# Designing a minibinder for protein kinase C gamma

The target is protein kinase C gamma type.

Target sequence: MTKGTLKVTVGEAHNLRDTDGILNKGDPYVKLILDKNNTQTTKVIKGDLNPKFNETFSFNIDGQKHLEVEVWDEDPLRDDWIGKAEVHLSKVFSEGHVKETIKLKHKLVLNAGDLVLELDFTSA

Starting binder: QNNYPNRKLTPRSRRLQKRYKPSMRDLKEQLQANGAPEQQVMQALYEALDIAEAAGPGQEQQVKQQIRQLMQRVIRAHQ

The two are predicted to dock like this:
């Protein structure tokens, strides 16, 4: 069972899906979900479908194998889902450092943009 | 980061919150900065949506003005 500290740097995203179907700039943010009790969220970047978040988060790993990454559009009453990806952590657990551009999907198969993630893992 | 669960939004209402997002965001942010409780912020946002739903085509500026008036009214109530 893997134990340690995972640092996740949310870098930049590109070509994020426009959830209202017009040339309206979204207000994206990223949710990082390790499990139901371990969720962290970036700031909202207003009016930019190619946002540069550049935020780093730390998670305590105790047996988790995946990180769910969701990208949302902030709306005043109900935020709208742009896309998501599942990141498997086995590579960063073995290599200590991974930087990759992940493909975001809407409804499993529809392209929703991409997001640069940098992962760092230190064993406990 | 917003999900106010007490009122279900229709597809038209969801489009309207996007159409008036800058005005509604300003309403929310100004009320929060002035110490309005979450329930009152939520009620103001739903009222703004009702204003937008009642409007006909070509009334966008009137809706924006009414949302600004709503904002001022709620802020004044907290002073």
């Amino acid at each position: 069972m893997t134990k340690g500290t995972l640092k996740v740097t949310v870098g930049e995203a590109h070509n994020l899906r426009d959830t209202d179907g017009i040339l309206n700039k979204g207000d994206p943010y990223v949710k990082l979900i390790l499990d139901k009790n371990n969720t962290q969220t970036t700031k909202v970047i207003k009016g930019d479908l190619n946002p540069k978040f550049n935020e780093t988060f730390s998670f305590n790993i105790d047996g988790q194998k995946h990180l769910e990454v969701e990208v949302w559009d902030e709306d005043p009453l109900r935020d709208d889902w742009i896309g998501k990806a599942e990141v498997h952590l086995s590579k960063v657990f073995s290599e200590g450092h991974v930087k990759e551009t992940i493909k975001l999907k809407h409804k499993l198969v529809l392209n929703a943009g991409d997001l640069v993630l940098e992962l760092d893992f230190t064993s406990a | 980061q917003n999900n106010y669960p007490n009122r279900k939004l229709t597809p038209r209402s969801r489009r309207l919150q996007k159409r008036y997002k800058p005005s509604m965001r300003d309403l929310k942010e100004q009320l929060q900065a002035n110490g309005a409780p979450e329930q009152q912020v939520m009620q103001a946002l739903y009222e703004a949506l009702d204003i937008a739903e009642a409007a006909g085509p070509g009334q966008e500026q009137q809706v924006k003005q009414q949302i600004r008036q709503l904002m001022q009214r709620v802020i004044r109530a907290h002073q």

Every structure and binding outcome here comes from computation rather than experiment.

## The P76–L77 patch and the binder's opening loop

Problem: Would L45→E disrupt binding to the target?

Solution: Yes, predicted binding is disrupted. In the binder's second helix, L45 rests against target P76 and L77. With glutamate, no reliable pose emerges, probably because a charge suits this greasy patch poorly. L45 stays.

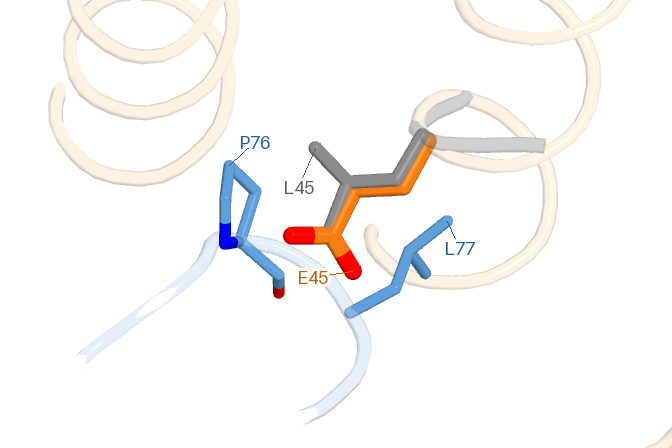
L45→E overlaid on the earlier pose beside P76 and L77, with the old side chain gray, the new one orange and target residues blue. Each close-up shows one of several predicted models, with close polar atoms joined by dashes; only those that persist from model to model count as bonds in the text.

Problem: Does Y4→F weaken the interaction?

Solution: No, the modelled interaction is essentially unaffected. The loop residue loses its packing and backbone hydrogen bond with target L77, while binder K28 gains a hydrogen bond to the target's P76 backbone, perhaps compensating. The mutation is set aside.

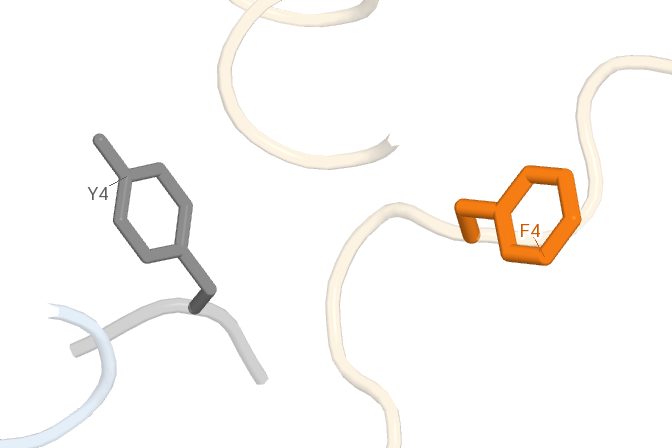
Y4→F with the old binder overlaid on the new pose and no target residue near enough to show.

## The first helix and the acidic loops

Problem: Imagine the running best with Y4→M/K18→Y/K21→N. How would its affinity compare?

Solution: Predicted affinity is far lower, with no dependable pose. Besides replacing Y4, this step removes two first-helix lysines that form salt bridges with target D27, D73, D75 and D80. Losing those charges is the likely cause, though the mutations are not separated. We keep the start.

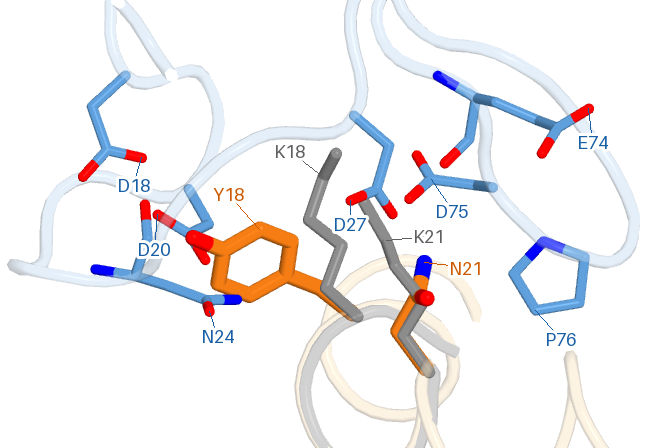
K18→Y/K21→N overlaid on the earlier pose near target D20, D27, E74 and D75.

Problem: Would swapping the running best for Y4→F/R15→A/Q17→R improve our hit?

Solution: Yes, a predicted improvement, and it becomes the running best. Q17 hydrogen-bonded to the backbone of target L77 and R78. Arginine keeps the R78 bond and adds salt bridges with D75 and D80. Neither F4 nor A15 makes steady contact, so R17 is a plausible, unproven source of the gain.

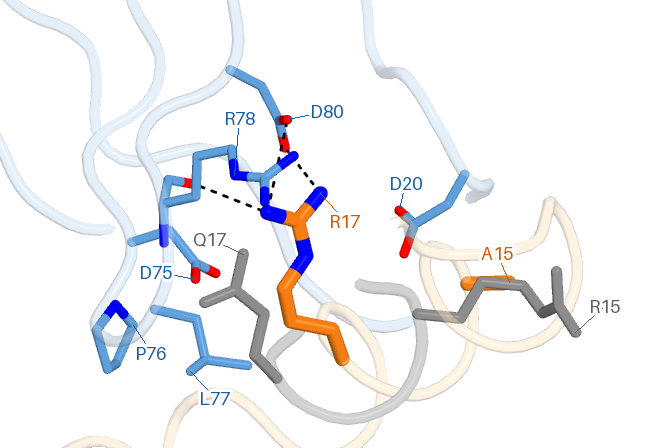
Q17→R/R15→A with target D20, D75, R78 and D80.

Problem: What does L9→R/K21→R do to binding?

Solution: The effect is favourable: modelled binding improves, and both are kept. R21 bridges target D27, D73 and D75, where the lysine in the running best reached only D27 and D73. Arginine's broad charged tip may suit this cluster. The pose also shifts, bringing binder F4 onto target L77 and R78. In the loop, previously idle position 9 now sits near the like charge of R78, hardly an obvious benefit.

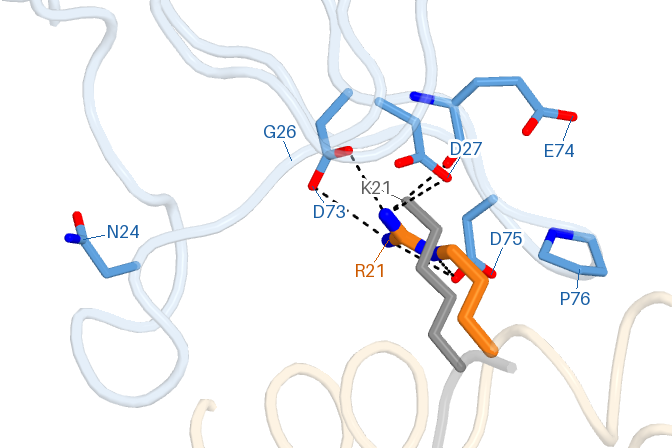
K21→R with target D27, D73, E74 and D75.

Problem: Would F4→M/R25→L/Y46→N disrupt binding?

Solution: Yes, predicted binding is badly disrupted, and no credible pose remains. Binder R25 supplied salt bridges to target D27 and E74, while F4 and Y46 both lay against target L77. Lost charge, lost packing or both could be responsible. We discard the variant.

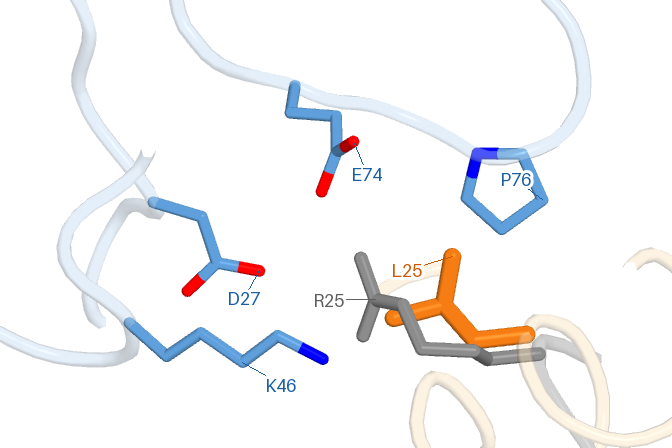
R25→L with target D27, K46, E74 and P76.

## The edges of the interface

Problem: Does R9→M/A15→V weaken the interaction?

Solution: Yes, the modelled interaction weakens, so neither is kept. First-helix A15 sat against target D20, whereas valine only grazes D20 and L23. M9 hardly reaches target R78, and binder F4 loses its packing. A bulkier position 15 or an altered loop may unsettle the fit.

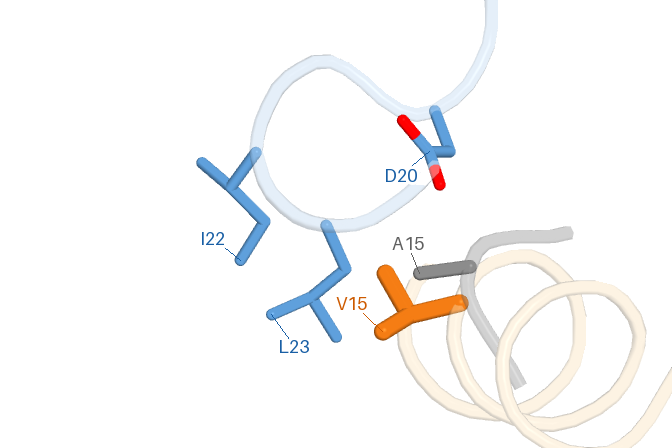
A15→V with target D20, I22 and L23.

Problem: Imagine a binder differing from the running best only by M42→Q. How would its affinity compare?

Solution: Predicted affinity is higher, and Q42 is carried forward. This second-helix position goes from packing on target L77 to just brushing it, which does not explain the gain. Elsewhere, binder R14 meets target D20 and A15 meets L23, suggesting a small reseating.

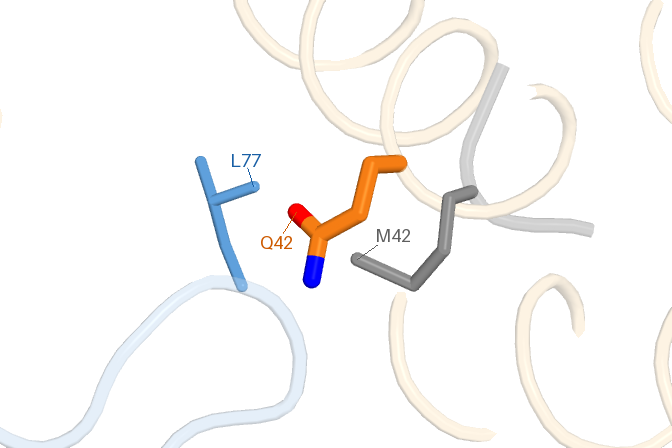
M42→Q beside target L77.

Problem: Would switching to A15→S/R17→L/M24→G improve our hit?

Solution: No, it is a large predicted setback with no trustworthy pose, and we drop it. Leucine cannot make R17's salt bridges to target D75 and D80. Glycine removes M24's packing on target P76 and may loosen the helix, while serine adds polarity near target I22 and L23. Any could contribute.

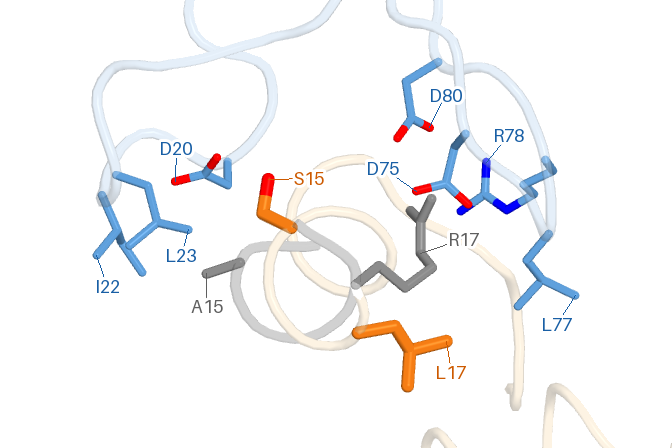
R17→L/A15→S overlaid on the earlier pose near target D20, L23, D75 and D80.

## Packing around L23 and L77

Problem: How does R19→I/Y46→L affect binding?

Solution: Favourably: computed binding improves, giving a new running best. Both positions keep their partners, first-helix I19 on target L23 and second-helix L46 on target L77. Compact hydrophobic side chains may fit these leucines better, though the credit cannot be divided. Binder M24 also regains contact with L77.

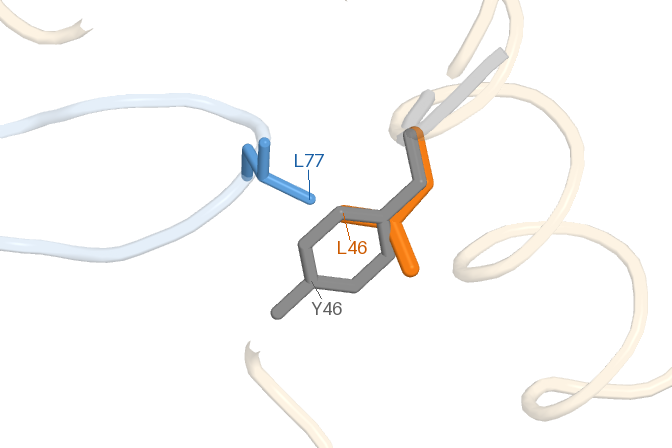
Y46→L beside target L77.

Problem: Would M24→N disrupt binding?

Solution: Yes, severely, according to the prediction, which finds no convincing pose. From the first helix, M24 covers target P76 and L77. Short, polar asparagine probably cannot replace that hydrophobic surface. M24 stays.

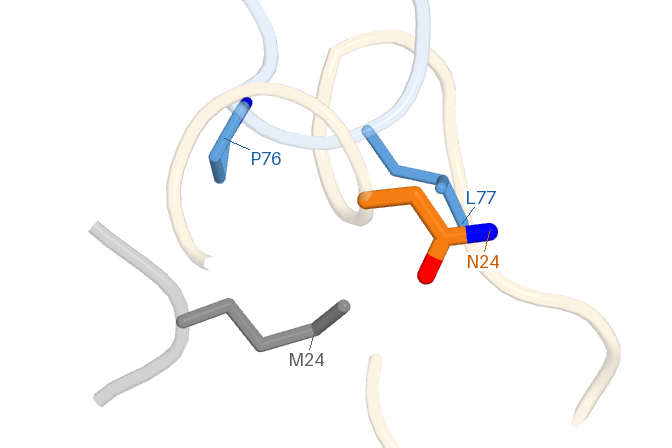
M24→N overlaid on the earlier pose beside target P76 and L77.

Problem: Does A15→Q/K18→W weaken the interaction?

Solution: Yes, the modelled interaction is much weaker, and both are rejected. Binder K18 formed salt bridges with target D18, D20 and D73, plus hydrogen bonds to T19 and the K25 backbone. Tryptophan lies against target L23, K25, G26 and D27 but makes none of those bonds, probably the main cost. Q15 also trades target D20 and L23 for I22.

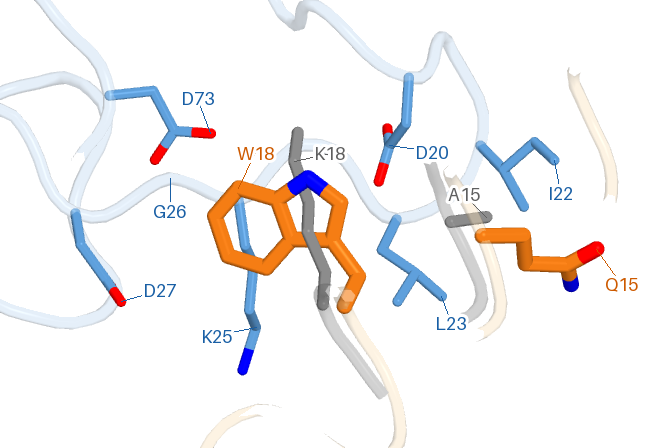
K18→W/A15→Q with target D20, I22, L23, K25 and D73.

Problem: Imagine the running best with R9→P/L49→R. How would its affinity compare?

Solution: Predicted affinity is lower, so the running best stands. In the second helix, R49 contacts target L77 more than leucine did, but brings charge to a hydrophobic spot. P9 only skims target R78. Binder F4 loses L77 and R78, and R17 loses L77, perhaps because proline reshapes the loop.

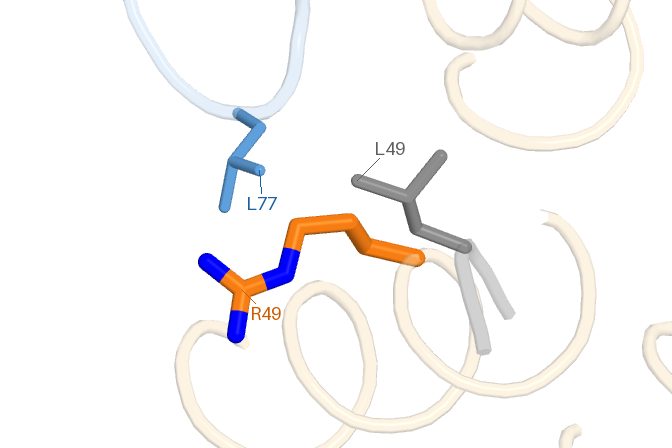
L49→R beside target L77.

Problem: Would adopting K8→R/M24→L/Q42→L improve our hit?

Solution: No, it is a predicted setback, and none is kept. L24 holds target P76 but misses L77, and L42 loses the faint L77 contact that glutamine had. Loop position 8 makes no steady contact either way. Methionine's longer reach may matter at position 24, although this step does not isolate it.

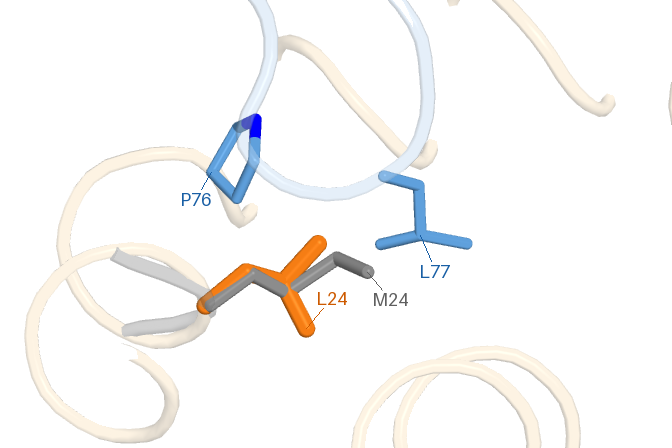
M24→L beside target P76 and L77.

## Around R78 and along the first helix

Problem: What is the effect of R9→E/L45→F on binding?

Solution: Strongly unfavourable: predicted binding suffers, and we keep neither. E9 gains a salt bridge with target R78 but approaches the like charge of D80. F45 still covers target P76 and L77, yet binder F4 loses R78 and A15 loses D20 and L23. Repulsion or the bulkier ring may displace the binder.

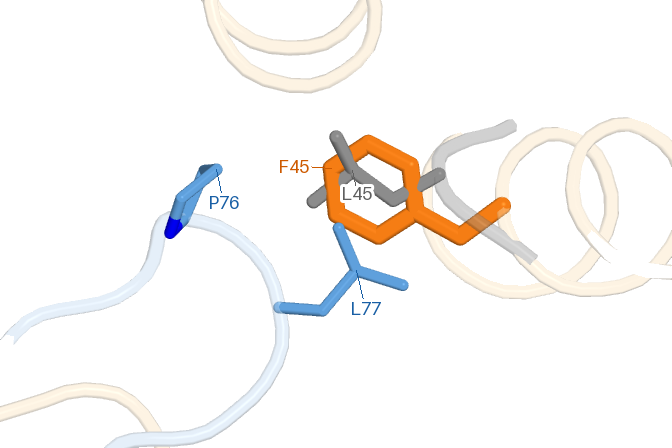
L45→F beside target P76 and L77.

Problem: Would D26→E disrupt binding?

Solution: No, modelled binding looks undisturbed. Neither acid makes steady target contact from this first-helix position, so the extra length probably changes little. D26 stays.

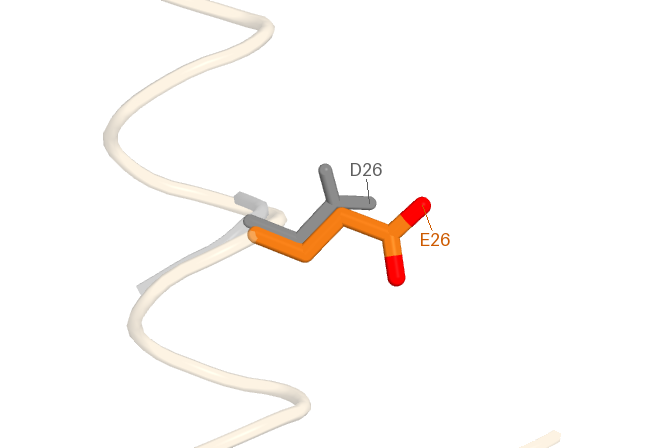
D26→E, with no target residue near enough to show.

## What this target wants

The best design overall carries Y4→F/L9→R/R15→A/Q17→R/R19→I/K21→R/M42→Q/Y46→L. It is predicted to bind far better than the start, with a confidently modelled interface.

Final binder: QNNFPNRKRTPRSRALRKIYRPSMRDLKEQLQANGAPEQQVQQALLEALDIAEAAGPGQEQQVKQQIRQLMQRVIRAHQ

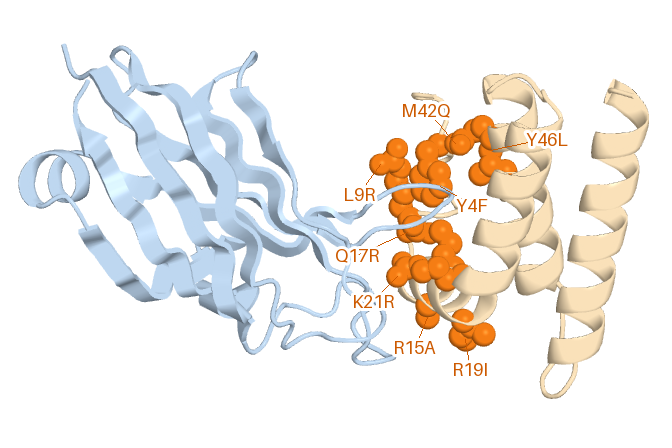
The final complex, with the target pale blue, the binder pale orange and side chains changed from the start as orange spheres.

The predictions favour a positive face on the binder's first helix. R17 pairs with target D75 and D80, K18 with D18, D20 and D73, R21 with D27, D73 and D75, and R25 with D27 and E74. Every variant that neutralised any of these fared far worse, though always alongside other mutations.

They also favour hydrophobic cover for the target's P76–L77 patch, from binder M24, L45 and L46, with F4 alongside. Near target L23, small A15 and hydrophobic I19 appear to fit well. Glutamine is preferred to methionine at binder position 42. R9 is worth keeping despite its like-charged neighbour, since every variant replacing it lost some F4 packing.

The clearest things to avoid are a short polar side chain at binder position 24 and a negative charge at 45, each of which alone removes any reliable predicted pose. Extra bulk at 15 or 45 also looks risky.